# Side-chain substitutions in a nanobody directed at archaeal eS24

A protein surface crowded with charges poses a chemical problem for a binder: polar groups that lose their water on binding need new partners, and the nonpolar side chains scattered among them offer limited area to bury. The site considered here, made of β-strands and adjoining loop residues, is such a surface. It belongs to the small ribosomal subunit protein eS24 of a Candidatus Diapherotrites archaeon, and the binder is a 117-residue nanobody (VHH). All structures and binding effects described here come from computation, and none from experiment.

Target sequence: MNMELEIEGRHKNMLLHREEINFEILNVKKTPSRAEVRAKIAGSLGVNEELVMVDEIDHEFGSTRIVGFAKKYDSVEDLKRIESTHMRKRHGEQIEEKKKDEEKK

Starting nanobody: EVQLVESGGGLVQPGGSLRLSCAASGGTSDNSSMGWFRQAPGKEREFVAAIRLIFQSPAYADSVKGRFTISADNSKNTAYLQMNSLKPEDTAVYYCAKKAFGASPDWGQGTLVTVSS

Numbering runs sequentially along each chain and follows no antibody scheme. Each trial is compared with the baseline, the best design up to that point. The starting nanobody has no reliably predicted binding mode.

## Trial 1: M34F + S57P

The binder's Met34 in CDR1 becomes phenylalanine, and Ser57 in CDR2 becomes proline. Neither original residue has contacts that can be assigned. The pair is predicted to be deleterious and is dropped. The variant also lacks a well-defined placement, so contacts cannot explain the result or single out either substitution.

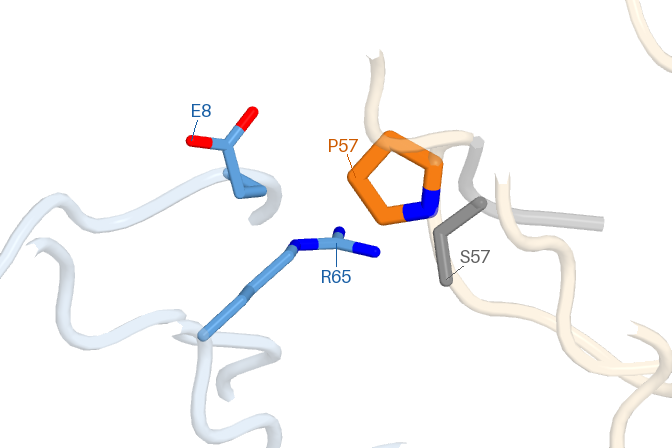
S57P near target Glu8 and Arg65, with the old binder laid onto the new pose; in close-ups the old side chain is gray, the new one orange and target residues blue. Dashes in these pictures mark polar contacts in a single prediction; some don't hold up in repeat predictions, and the text doesn't count them.

## Trial 2: F55Y + K99M

F55Y adds a hydroxyl to an aromatic ring in CDR2, while K99M removes a positive charge from CDR3. The partners of both original residues are unknown. This variant underperforms in silico, and the starting design remains the baseline. Its position on the target is again uncertain, which leaves the cause open.

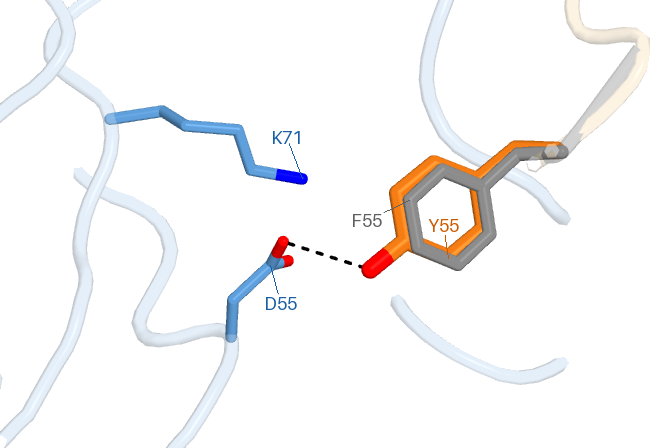
F55Y with target Asp55 and Lys71, the old binder laid onto the new pose.

## Trial 3: F55Y + G102L

F55Y now accompanies a leucine in place of Gly102 in CDR3, still with no assignable contacts beforehand. The combination is predicted to improve binding and becomes the baseline.

A defined interface emerges. The binder's Tyr55 lies against target Glu8 and Asn22 and hydrogen-bonds to the latter. Its Leu102 rests on target Glu56 and Asp58, with a backbone hydrogen bond to Asp58. Both side chains plausibly cover the carbon-rich stems of acidic residues while leaving the charged ends in water. Since F55Y also appeared in trial 2, the accompanying substitution evidently matters, but neither change is isolated.

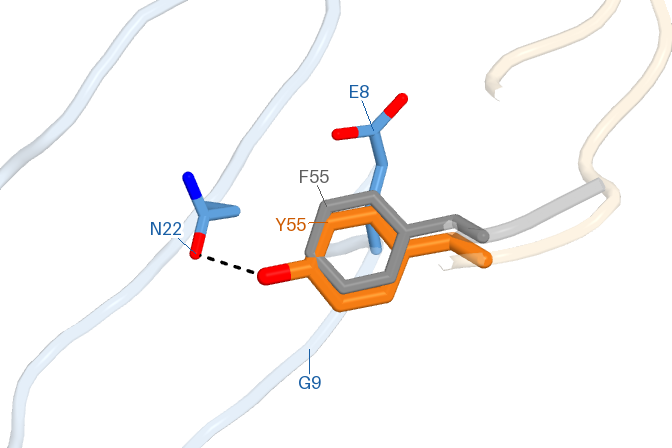
F55Y with target Glu8, Gly9 and Asn22.

## Trial 4: L102R + A103G

Both substitutions lie in CDR3, where Leu102 contacts target Glu56 and Asp58, and Ala103 only grazes Asp58. Together they are predicted to impair binding, and neither is kept. The binder no longer has a clear placement. Arginine might seem suited to an acidic patch, but it gives up leucine's compact nonpolar shape, and glycine may loosen the loop. Either could be responsible.

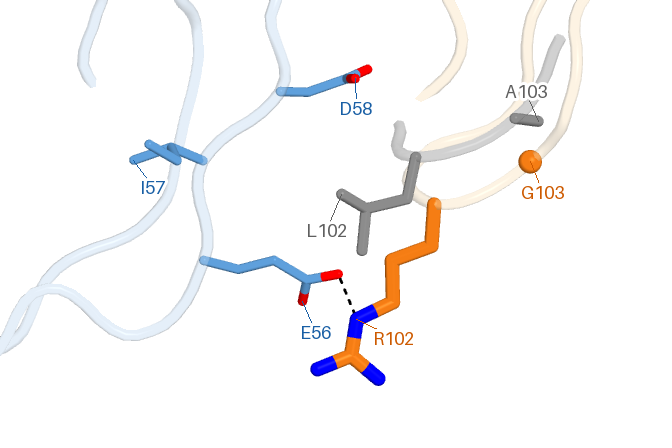
L102R + A103G with target Glu56, Ile57 and Asp58.

## Trial 5: L102F

Phenylalanine alone replaces the binder's Leu102, which sits over target Glu56 and Asp58. The substitution is predicted to be deleterious, so leucine stays. The defined binding mode disappears even though the side chain remains nonpolar. This suggests that shape matters here, and that a broad, rigid ring fits less well than a branched aliphatic group.

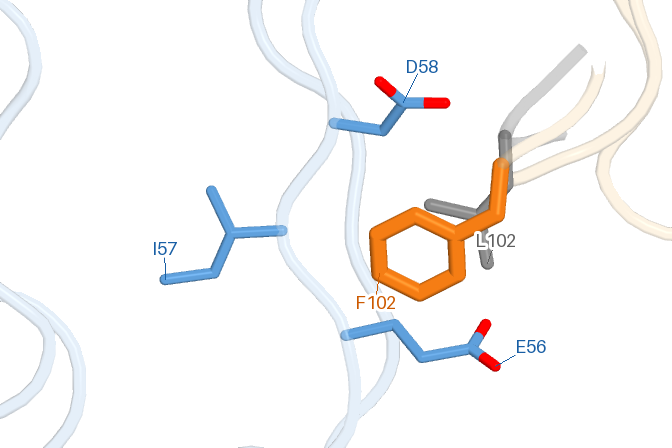
L102F with target Glu56, Ile57 and Asp58.

## Trial 6: I51E

Ile51 in CDR2, which makes only glancing contact with target Arg65, becomes glutamate. The change is predicted to be severely damaging and is discarded. No dependable pose remains, and so slight a contact hardly explains the loss. This position usually faces the nanobody's core, where a buried charge could disturb the base of CDR2.

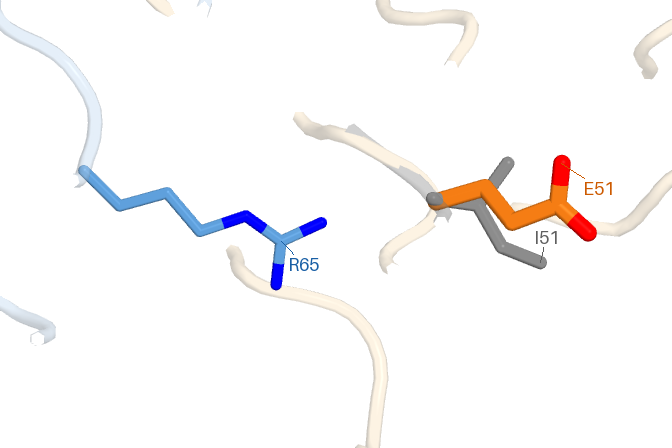
I51E with target Arg65, the variant laid onto the earlier design's pose.

## Trial 7: I54R + A100E

The binder's Ile54 in CDR2 has no persistent target contact, and Ala100 in CDR3 merely brushes target Asp58. With arginine and glutamate in their places, the variant outperforms the baseline in silico, and both substitutions are carried forward.

Arg54 still has no steady partner, Glu100 still only brushes Asp58, and the binder's Ser57 loses a hydrogen bond to target Glu24. The contacts do not account for the gain, which cannot be assigned to either substitution.

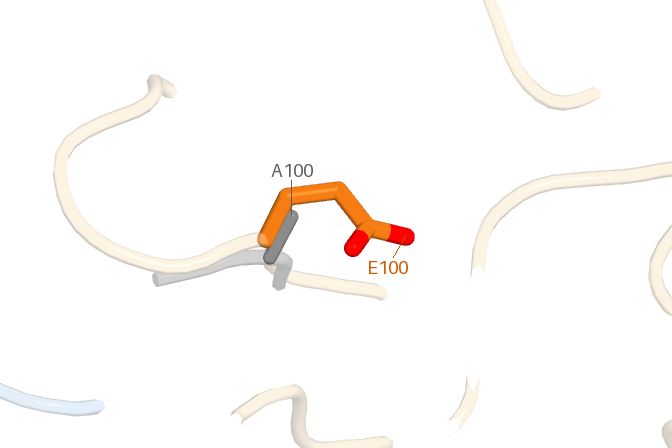
A100E, with no target residue close enough to be drawn.

## Trial 8: Y55Q

Glutamine replaces the binder's Tyr55, whose side chain now spans target Glu8, Gly9 and Asn22. Binding is predicted to be greatly impaired, and tyrosine is retained. The variant has no well-supported placement. Glutamine can form hydrogen bonds but lacks a broad flat face, probably an asset where a target glycine leaves the strand's backbone exposed.

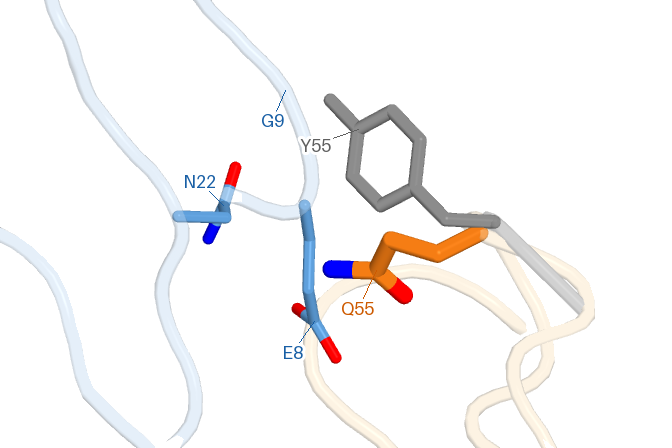
Y55Q with target Glu8, Gly9 and Asn22, the variant laid onto the earlier design's pose.

## Trial 9: S33R + F101I

Ser33 in CDR1 hydrogen-bonds to target Glu60 and nestles against Glu60 and Phe61. Phe101 in CDR3 covers target Glu56, Asp58, Val67 and Gly68. Their replacement by arginine and isoleucine is predicted to be highly deleterious, and the baseline stands.

The binding mode becomes undefined. Arginine may be too large for the space that serine occupies, and isoleucine may cover the strands less fully than a ring. The trial cannot separate these possibilities.

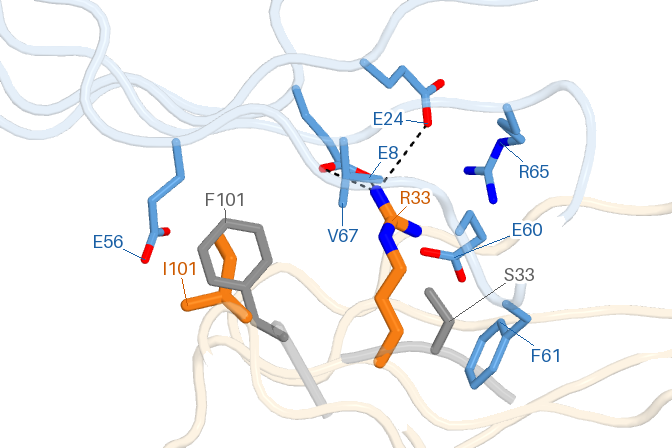
S33R + F101I with target residues including Glu56, Glu60, Phe61 and Val67.

## Trial 10: R52K + P105L

The binder's Arg52 in CDR2 forms a salt bridge with target Glu8 and also lies against Arg65 and Val67. Pro105 in CDR3 touches target Phe61. Exchanging them for lysine and leucine gives a variant that underperforms badly in silico and is set aside.

No stable placement is predicted. Lysine preserves the charge but lacks arginine's flat, multiply hydrogen-bonding end group, while leucine releases the backbone constraint of proline. Either loss could contribute.

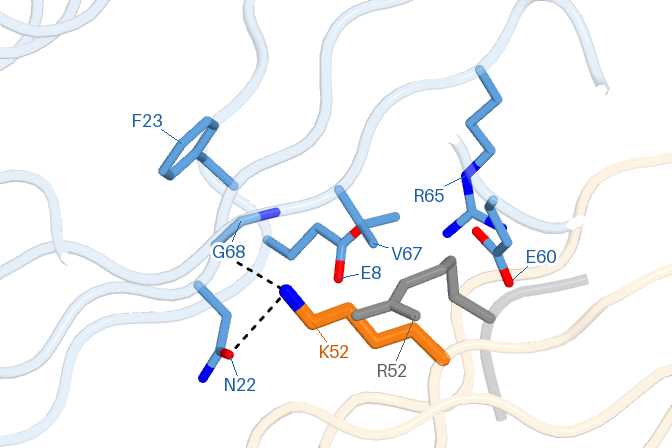
R52K with target residues including Glu8, Arg65 and Val67.

## Trial 11: S57A

Ser57 in CDR2, which forms a backbone hydrogen bond to target Arg65, loses its hydroxyl. This substitution is predicted to be beneficial and enters the baseline.

The binder's Ala57 keeps the backbone bond and adds packing against target Glu8. Elsewhere, Asn31 in CDR1 gains a hydrogen bond to target Asn22. Serine's bond to target Glu24 was already gone after trial 7, so a small nonpolar group may fit better than a hydroxyl with no target partner.

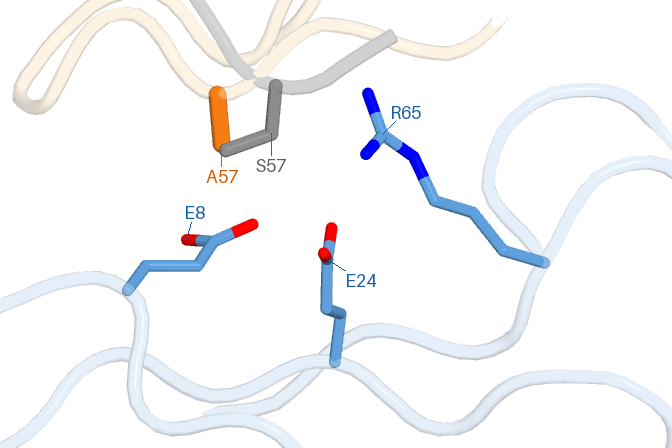
S57A with target Glu8, Glu24 and Arg65.

## Trial 12: A97V

Valine replaces Ala97 at the base of CDR3, where the binder meets target Phe61. The change is predicted to impair binding and is not adopted. Val97 still contacts Phe61, but the bond between binder Asn31 and target Asn22 is lost. The extra bulk may shift how Phe61 is seated, with effects across the interface.

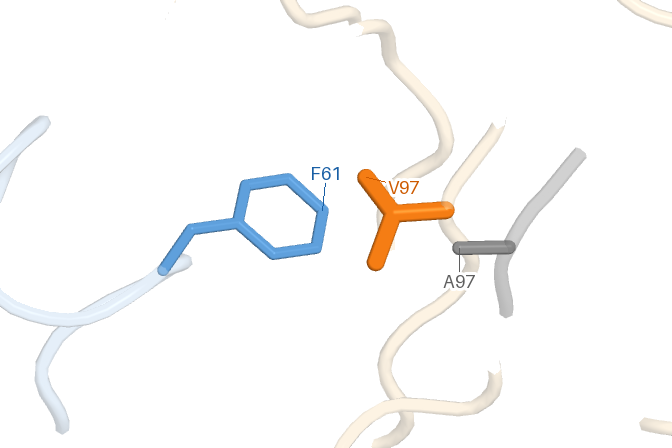
A97V with target Phe61.

## Trial 13: K98S

Lys98 in CDR3, in marginal contact with target Phe61, is shortened to serine. The predicted effect is strongly deleterious, so lysine remains.

Ser98 keeps the marginal contact, and target Asn22 trades its hydrogen bond with binder Asn31 for one with Tyr55. These modest changes do not explain so large an effect. Lysine may instead support the conformation of CDR3 or provide useful charge near an acidic surface.

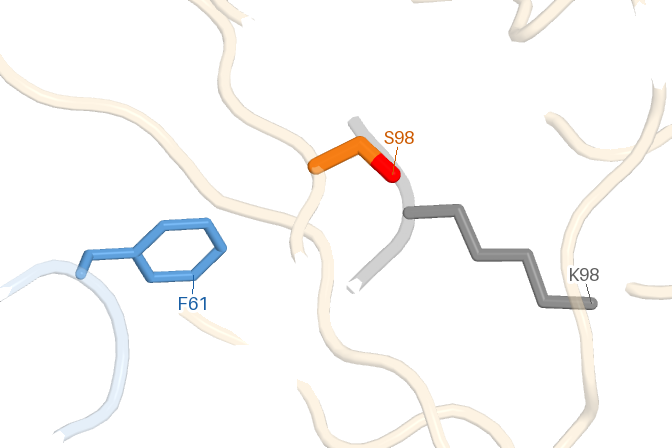
K98S with target Phe61.

## Trial 14: A59R

Ala59 in CDR2 just reaches target Arg65. Placing arginine there is predicted to be very damaging, and the baseline is unchanged.

The binder's Arg59 forms a salt bridge with target Glu60, but it also presses against Arg65, bringing like charges together. Binder Asn31 loses its bond to target Asn22, and Ala57 loses its packing on target Glu8. Repulsion and the disturbance of other contacts probably outweigh the new ion pair.

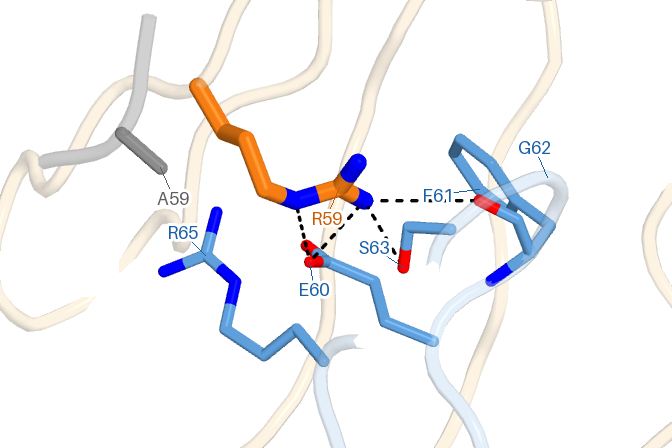
A59R with target residues including Glu60, Phe61 and Arg65.

## Trial 15: Y55L

Leucine takes the place of the binder's Tyr55 over target Glu8, Gly9 and Asn22. The variant underperforms by a wide margin in silico and is dropped. As with glutamine, the defined pose is lost. Neither a polar nor an aliphatic replacement suffices, which suggests that this patch favors tyrosine's flat ring, perhaps together with its hydroxyl.

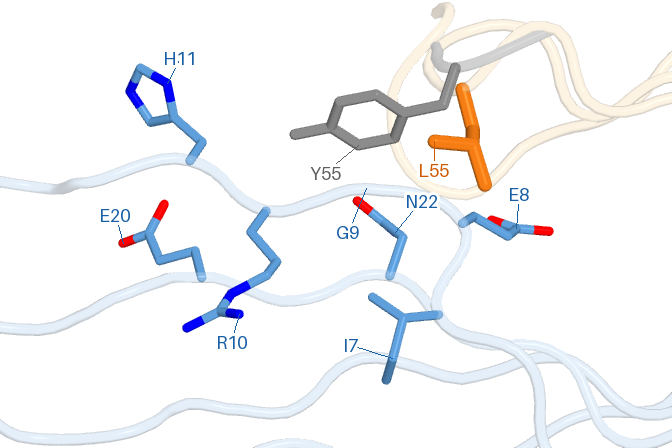
Y55L with target residues including Glu8, Gly9 and Asn22, the variant laid onto the earlier design's pose.

## Trial 16: A59L

The binder's Ala59, lightly touching target Arg65, becomes leucine. The substitution is predicted to be advantageous and is kept.

Leu59 packs against target Thr64 and Arg65, and Lys99 in CDR3 gains a hydrogen bond to the backbone of target His59. Leucine appears to fill space that alanine leaves open, without the charge conflict that arginine introduces.

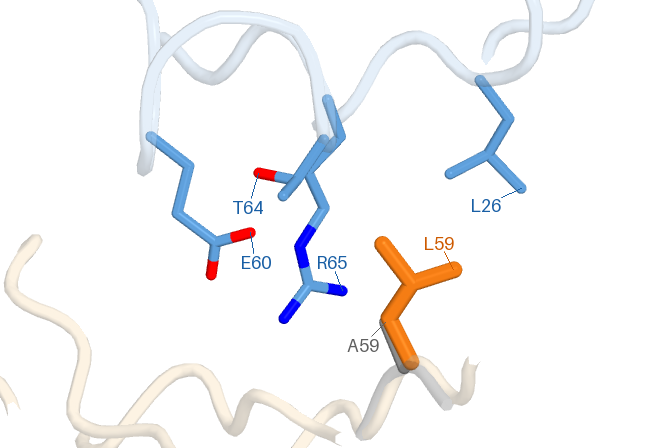
A59L with target Leu26, Glu60, Thr64 and Arg65.

## The final design and what the target favors

The best design carries I54R + F55Y + S57A + A59L + A100E + G102L. It far outperforms the starting nanobody in silico, although its predicted interface is only moderately confident.

Final nanobody: EVQLVESGGGLVQPGGSLRLSCAASGGTSDNSSMGWFRQAPGKEREFVAAIRLRYQAPLYADSVKGRFTISADNSKNTAYLQMNSLKPEDTAVYYCAKKEFLASPDWGQGTLVTVSS

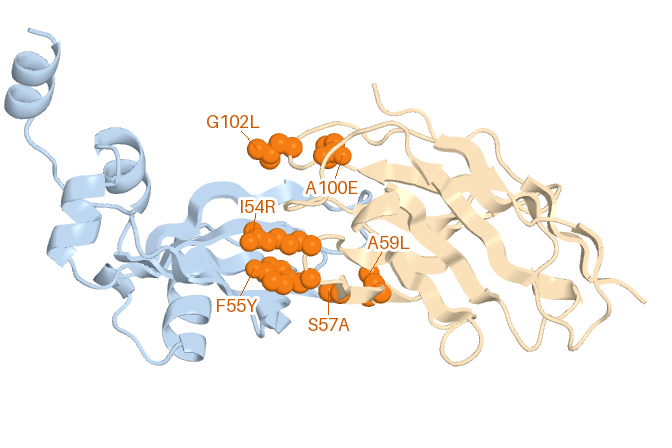
The whole final complex, with the target pale blue, the binder pale orange and side chains that differ from the start as orange spheres.

The predictions favor a binder that surrounds target Phe61 with close-fitting side chains. In the model these are the binder's Ser33, Ala50, Ala97, Lys99, Pro105 and framework Phe37, and alanine is preferred to valine at position 97.

Along the strands, the predictions favor nonpolar coverage with well-placed polar partners. In CDR2, Tyr55 lays a ring over target Glu8, Gly9 and Asn22, Arg52 pairs with Glu8, and a small Ala57 packs on Glu8 while its backbone bonds to Arg65. Uncharged Leu59 covers target Thr64 and Arg65, with framework Phe47 also against Thr64. In CDR3, aromatic Phe101 and aliphatic Leu102 cover the stretch from target Glu56 to Asp58, while Lys99 forms a salt bridge with Asp58. CDR1 adds hydrogen bonds from Asn31 to target Asn22 and from Ser33 to Glu60. Support for binder positions 33, 52, 99, 101 and 105 rests on modelled contacts and paired substitutions, and positions 31, 37, 47 and 50 are untested.

The predictions disfavor glutamine or leucine at binder position 55, phenylalanine at 102, and arginine at 59, beside target Arg65. They also disfavor glutamate at 51 and serine at 98, although the original Ile51 and Lys98 scarcely touch the target. Despite the site's acidity, an added salt bridge does not by itself ensure better predicted binding: the side chain must also suit the space and the neighboring charges.